A minibinder against a helix-turn-helix regulator from Bacteroidota

Target, a helix-turn-helix transcriptional regulator: MEKEVLLKNLGERIRKIREQKGITQKQLAHTIGKDQQSVQRLETGRVNPSVYYLYEIAKGLEIEVEFLLAMS

Starting binder, 74 residues: MDYGEEFREAVRRGDLELAAEYYEEMEMLLEILFENGEDPEEVRELARKVRRLFRRIGREAIREARRRRGARRR

In silico complex, binder last:
Amino acid sequence: MEKEVLLKNLGERIRKIREQKGITQKQLAHTIGKDQQSVQRLETGRVNPSVYYLYEIAKGLEIEVEFLLAMS
Amino acid sequence: MDYGEEFREAVRRGDLELAAEYYEEMEMLLEILFENGEDPEEVRELARKVRRLFRRIGREAIREARRRRGARRR
């Protein structure tokens, strides 16, 4: 339960950053070589992402990876 | 929810218990990432980056709090 909440909160932060940059889930997924469902599962807290996946998401959003866990 | 912004605001107000709660939530998220079975070195490097960012945010928030409350100009 606590793990699920933390992953959901992480996913919501990623979603917010993506939306602020005007990037769709499909566009982000294609940039990093994934499908839209993969990004959707991450953003809804349905997956515990690897650190590598987080780095790829950050690269696709053109931000440093630590900002996925906090705002700068 | 933006843990960095919530942490900054808690530090700025001097609400150290709430600031510690947000910091602990960040540490718990890092621990969940470790559970993924990733290379521990990659997770440690990410953790160092995140912790460095939170320390910077905390220092800036303290500086702002002092300015807003008329803290020392020295």
């Amino acid at each position: 339960m606590e793990k699920e909440v933390l992953l959901k909160n992480l996913g919501e932060r990623i979603r917010k950053i993506r939306e602020q940059k005007g990037i769709t889930q499909k566009q982000l997924a294609h940039t990093i070589g994934k499908d839209q469902q993969s990004v959707q599962r991450l953003e809804t807290g349905r997956v515990n992402p690897s650190v590598y996946y987080l780095y790829e998401i950050a690269k696709g959003l053109e931000i440093e990876v630590e900002f996925l866990l906090a705002m700068s | 929810m933006d843990y960095g912004e919530e942490f900054r605001e808690a530090v700025r107000r001097g609400d150290l218990e709430l600031a510690a709660e947000y910091y602990e939530e960040m540490e718990m998220l890092l621990e969940i990432l470790f559970e993924n079975g990733e290379d521990p070195e990659e997770v440690r490097e990410l953790a160092r980056k995140v912790r460095r960012l939170f320390r910077r945010i905390g220092r800036e928030a303290i500086r702002e709090a002092r300015r807003r409350r008329g803290a020392r100009r020295r």

The site spans the target's first helix, the loop from Asn48 to Ser50, the helix beginning at Val51, and the stretch from Val65 to the C-terminus. The binder meets it mainly with its second and third helices. All structures here are predicted, and every effect on binding is a judgment computed from a modeled interface, not a measurement. The starting binder serves as the working design until a mutant outperforms it.

L53I alters a third-helix leucine that rests against target Glu66, Phe67 and Ala70. Once it is in the sequence, predicted affinity is about the same, and the working design stands. Isoleucine meets the same residues, which suggests that this patch accepts either shape of aliphatic side chain.

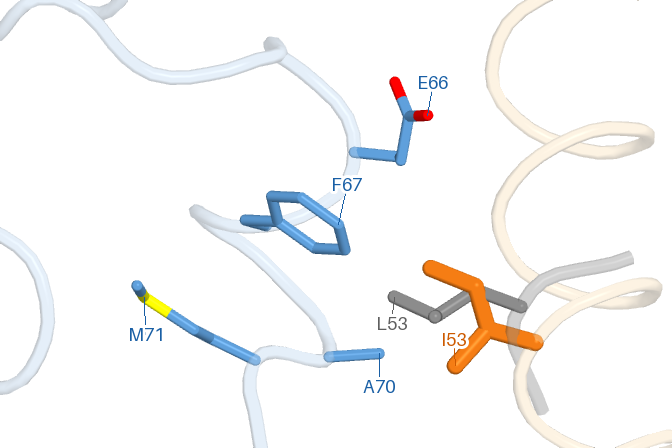
L53I beside target Glu66, Phe67, Ala70 and Met71, with the old side chain gray, the new one orange and target residues blue. Each close-up shows one of several predicted models, with close polar atoms joined by dashes; only those that persist from model to model count as bonds in the text.

L30E replaces a second-helix leucine that only grazes target Leu69. The binder bearing it is predicted to engage the target far less tightly than the working design, and no reliable complex emerges. So faint a contact hardly explains the loss; a charge may be costly in nonpolar surroundings or may disturb the binder's own packing.

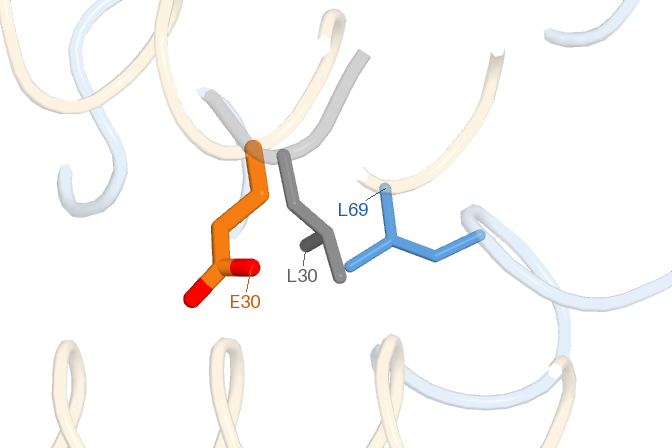
L30E with target Leu69.

L33S changes a second-helix leucine lying against target Pro49 and Leu54. With serine in place, the binder plausibly binds much worse in the model, which cannot place it with confidence. A small hydroxyl side chain probably leaves this hydrophobic patch unfilled.

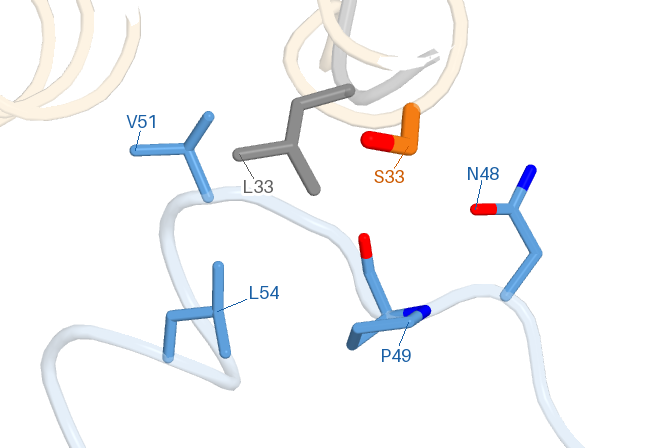
L33S with target Asn48, Pro49, Val51 and Leu54.

E38D shortens a glutamate in the loop between the binder's second and third helices, where it touches target Ser50. As modeled, it appears to leave binding essentially unaffected and is not kept. Aspartate retains Ser50, reaches target Val51 and hydrogen-bonds to its backbone, while binder Leu46 loses target Leu69. A carboxylate plausibly suits the start of a helix, where backbone amides lack partners.

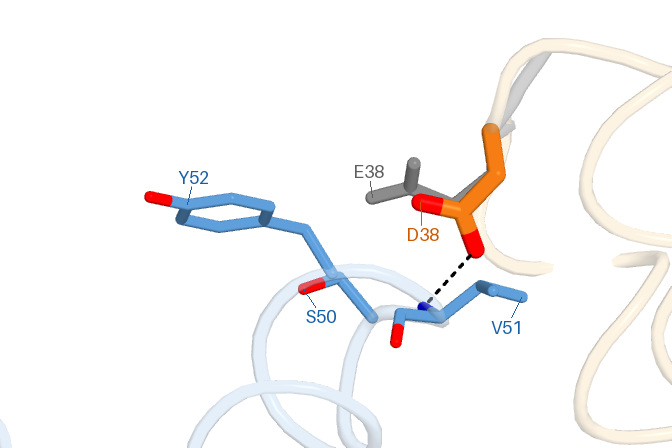
E38D with target Ser50, Val51 and Tyr52.

G4M adds a side chain in the first helix, where glycine just brushes target Ala70 and Met71. The prediction is that it may render the binder less potent than the working design. Methionine reaches target Phe67 and Ala70, but the hydrogen bond from binder Tyr3 to target Asn9 disappears. The added bulk may shift the binder's N-terminal end.

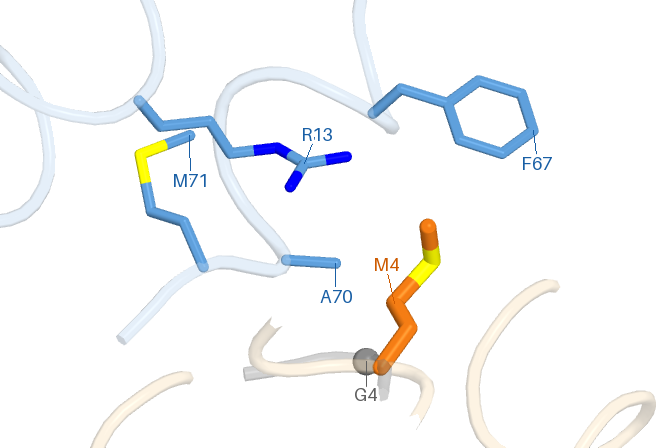
G4M with target Arg13, Phe67, Ala70 and Met71.

E38F puts an aromatic ring in place of the loop glutamate that touches target Ser50. Once it is introduced, affinity is expected to be far lower. No dependable binding arrangement is found. The ring may crowd the turn, and it cannot accept hydrogen bonds as glutamate and aspartate can.

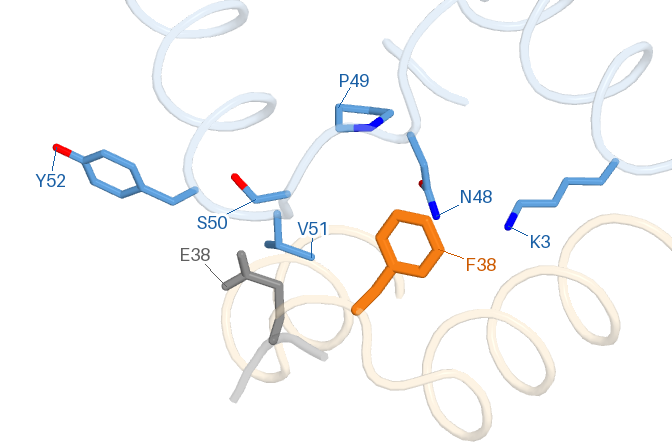
E38F laid onto the earlier design's pose, with target Lys3, Asn48, Pro49, Ser50, Val51 and Tyr52.

I32S replaces a second-helix isoleucine that nestles against target Lys3, Leu6 and Leu7 and makes a backbone hydrogen bond with target Asn48. This mutant is predicted to hold the target less tightly than the working design. Serine keeps Lys3 and the hydrogen bond but loses both leucines, so hydrophobic contact with the target's first helix seems to matter.

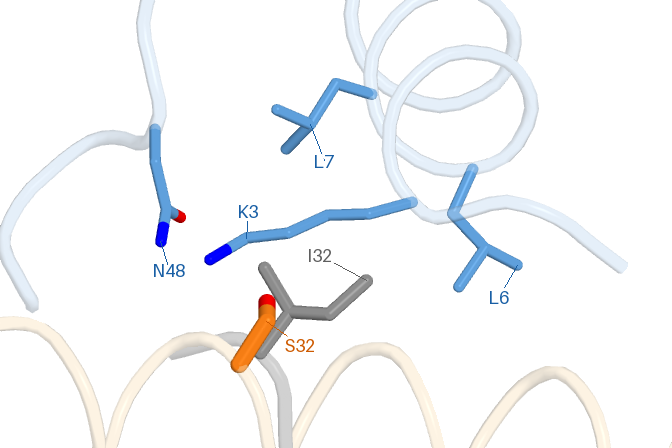
I32S with target Lys3, Leu6, Leu7 and Asn48.

E38M exchanges the glutamate beside target Ser50 for an uncharged chain of similar length. With it in place, the model points to weaker binding. Methionine finds no lasting partner on the target. Taken with aspartate and phenylalanine, this suggests that the position favors a carboxylate, with nonpolar bulk the most costly.

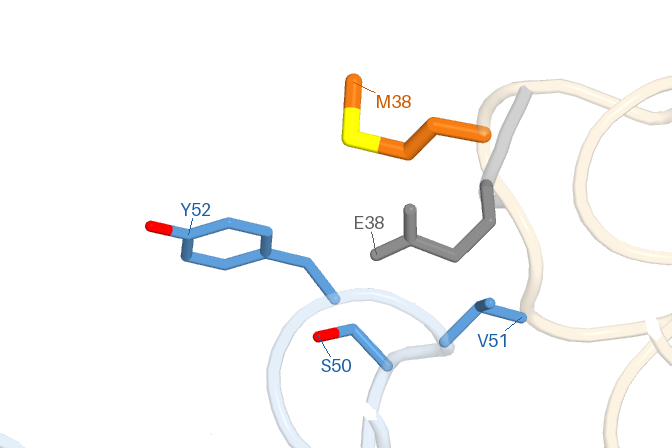
E38M with target Ser50, Val51 and Tyr52.

L46F enlarges a third-helix leucine seated among target Val51, Val65 and Leu69. In the model it appears to impair binding severely, leaving no trustworthy complex. A rigid ring is probably too broad for the space between these side chains.

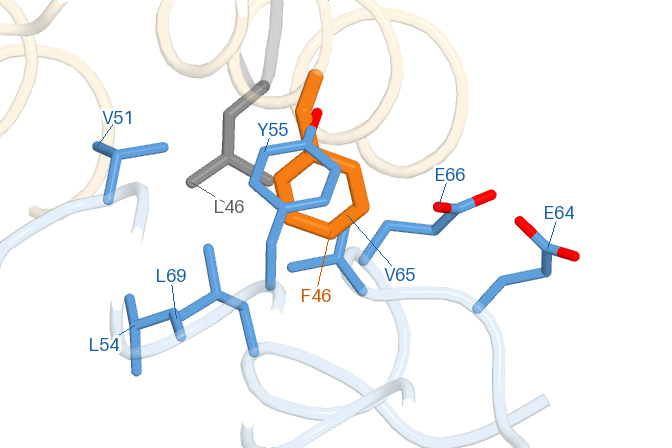
L46F laid onto the earlier design's pose, with target Val51, Leu54, Tyr55, Glu64, Val65, Glu66 and Leu69.

R73P changes the binder's penultimate residue, which has no consistent contact with the target. It may leave the binder about as potent as the working design, by prediction, and is not adopted. Proline also stays clear of the target, and a helix breaker presumably has little to disrupt so near the chain's end.

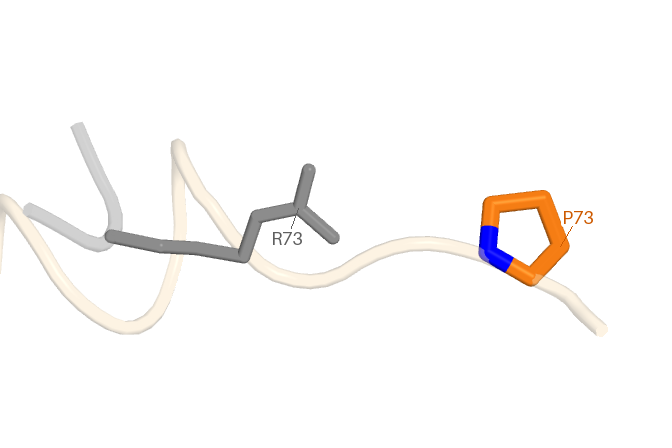
R73P with the old binder laid onto the new pose and no target residue near enough to draw.

L33I substitutes an isomer for the leucine against target Pro49 and Leu54. Once isoleucine is in the sequence, computed affinity is far lower, and the binder has no well-defined placement. Since serine fares similarly, hydrophobicity alone seems insufficient. Leucine branches farther from the backbone, and that shape may be what fits here.

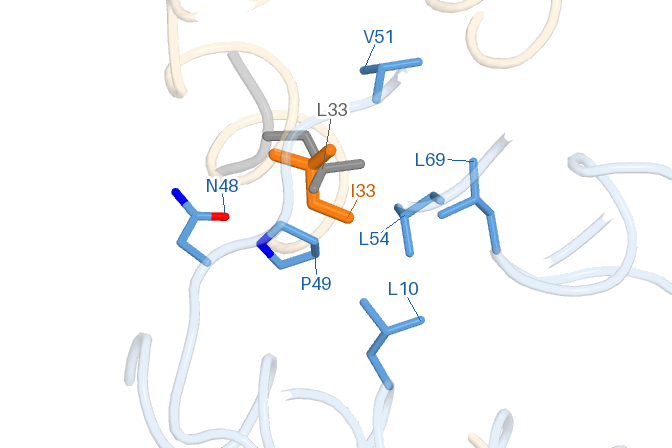
L33I with target Leu10, Asn48, Pro49, Val51, Leu54 and Leu69.

E42L replaces a glutamate early in the third helix that only skims target Val51 and Tyr52. The binder bearing it is predicted to engage the target more tightly and becomes the working design. Leucine settles against both residues, and binder Leu30 now contacts target Leu69. The likely gain is that a nonpolar side chain covers the valine and aromatic ring better than a charged one, extending the hydrophobic interface.

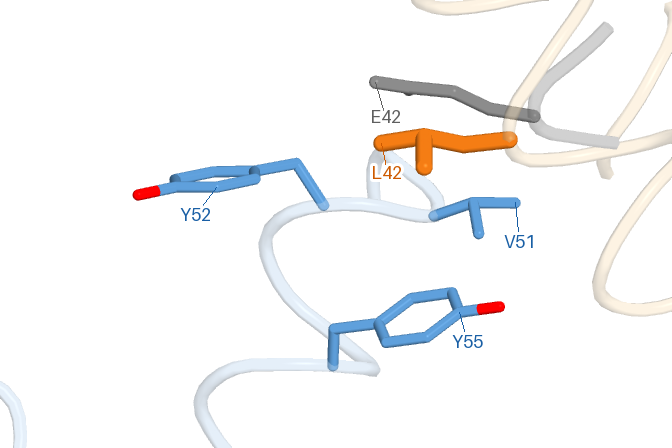
E42L with target Val51, Tyr52 and Tyr55.

E25Q neutralizes a second-helix glutamate that touches target Met1. With glutamine in place, the binder plausibly binds about the same in the model, so the working design is unchanged. Glutamine gives up Met1 and merely grazes target Leu6. Neither the charge nor the contact seems important at this edge.

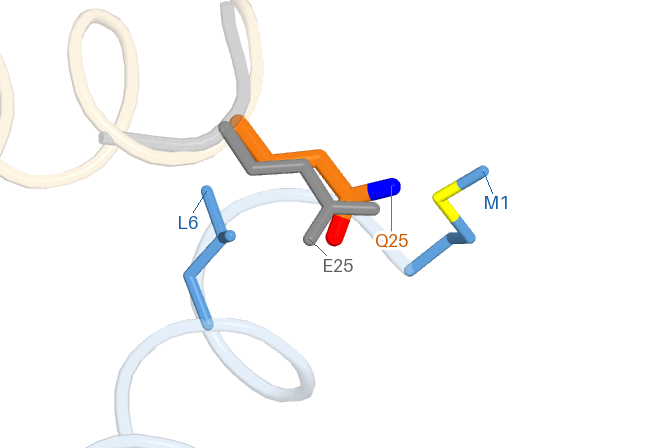
E25Q with target Met1 and Leu6.

F54R replaces a third-helix phenylalanine resting on target Ala70. As modeled, it appears to impair binding. Arginine makes no lasting target contact, binder Asp2 loses target Met71, and binder Tyr3 loses its hydrogen bond to target Asn9, although binder Glu25 picks up Leu6 and Asn9 on the target. The ring may both cover the alanine and help position the binder's N-terminus.

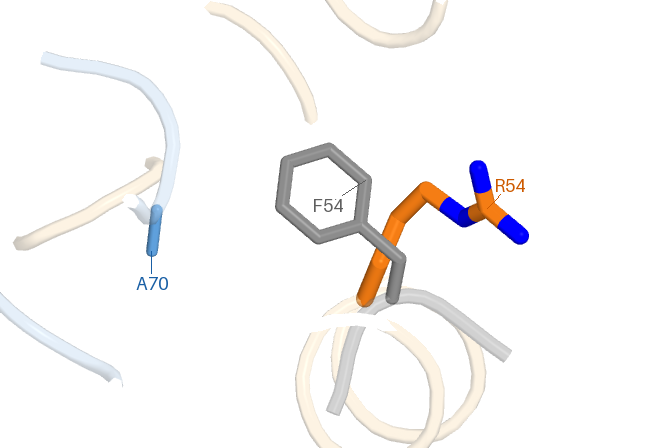
F54R with target Ala70.

L46M changes the leucine that, in the working design, touches target Val51 and Val65. It may leave predicted potency about equal and is not carried forward. Methionine keeps both contacts and adds target Leu54 and Tyr55. A flexible chain apparently adapts where phenylalanine cannot, though touching more residues brings no evident benefit.

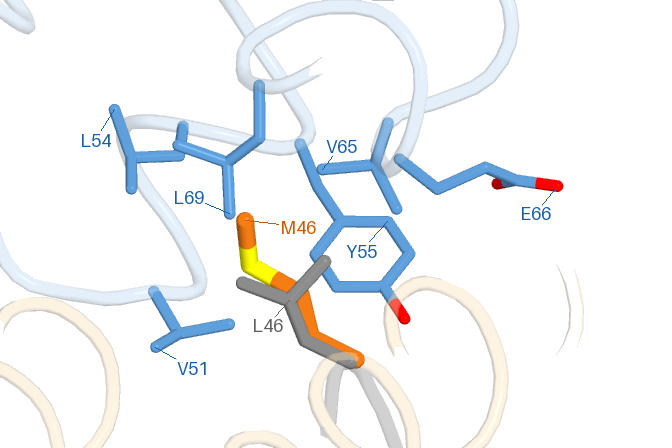
L46M with target Val51, Leu54, Tyr55, Val65, Glu66 and Leu69.

L30I alters the second-helix leucine that now lies against target Leu69. Once it is in the sequence, affinity is predicted to be higher, and this mutant, E42L+L30I, becomes the working design. Isoleucine has no persistent contact with the target, so the contacts do not explain the gain. Together with the glutamate result, it may point to a nonpolar role in the binder's own packing.

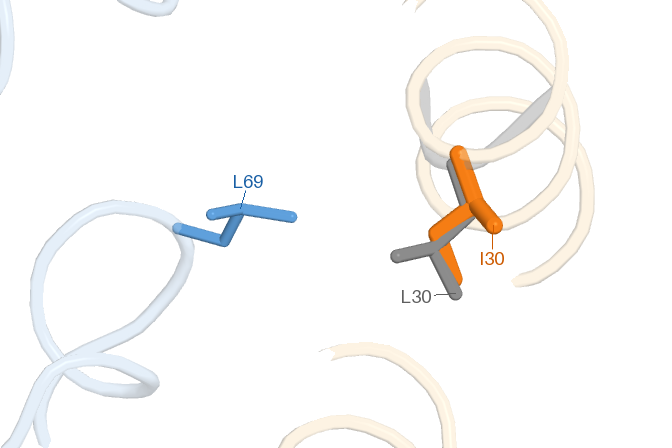
L30I with target Leu69.

G37S adds a side chain to a glycine in the binder's connecting loop that makes no regular target contact. This mutant is expected to engage the target less tightly than the working design. Serine makes none either, but binder Leu29, Ile32 and Asn36 lose target Leu6, Leu7 and Ser50, respectively, while minor contacts form elsewhere. Glycine may permit a backbone turn that keeps these residues aligned.

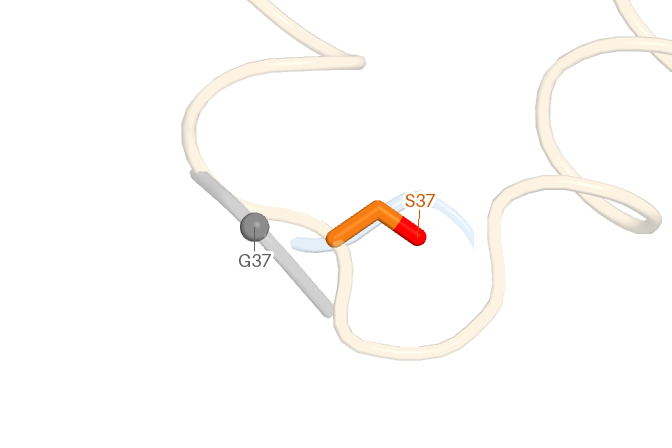
G37S, with no target residue near enough to draw.

M28E puts a charge in place of a second-helix methionine that touches target Met1 and Leu6. With glutamate there, the model suggests similar binding, and the mutation is not retained. The nonpolar contacts give way to a hydrogen bond with the backbone of target Met1, plausibly an even trade at an exposed rim.

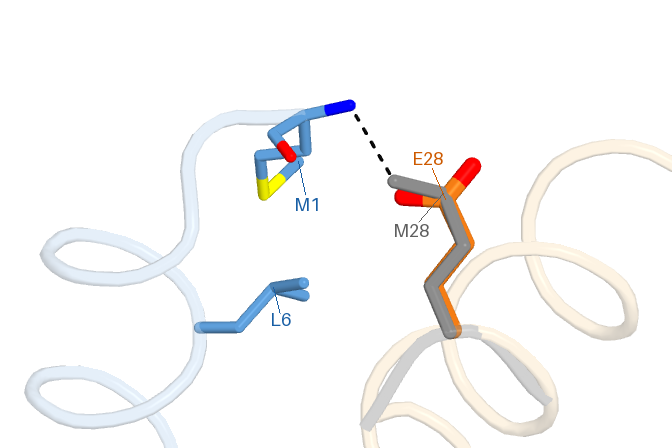
M28E with target Met1 and Leu6.

The best design overall is E42L+L30I, with a confidently modeled interface and far better predicted binding than the starting binder.

Final sequence: MDYGEEFREAVRRGDLELAAEYYEEMEMLIEILFENGEDPELVRELARKVRRLFRRIGREAIREARRRRGARRR

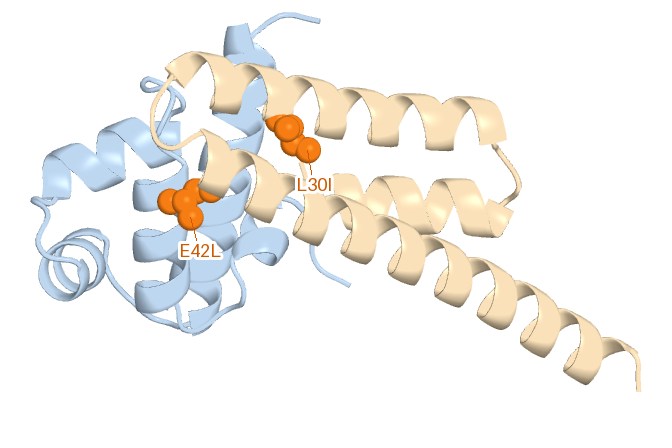
The whole final complex, with the target pale blue, the binder pale orange and the side chains that differ from the start as orange spheres.

For this target, the predictions favor a closely fitted hydrophobic center. Binder position 33 needs leucine, not serine or isoleucine, against target Pro49 and Leu54. Position 32 favors isoleucine over serine against target Leu6 and Leu7. Position 46 takes leucine or methionine, but not phenylalanine, beside target Val51 and Val65. Leucine at 42 extends this surface over target Val51 and Tyr52, and phenylalanine at 54 covers target Ala70. Position 30 favors isoleucine, apparently for indirect reasons.

Around that center, the predictions favor glycine at binder position 37, an acidic residue at 38 near target Ser50, and glycine over methionine at 4. Positions 25, 28, 53 and 73 tolerate the substitutions tried. The changes to avoid are those that shrink or reshape the side chains at 32 and 33, place a ring at 46, bring charge to 30 or 54, or make 38 nonpolar.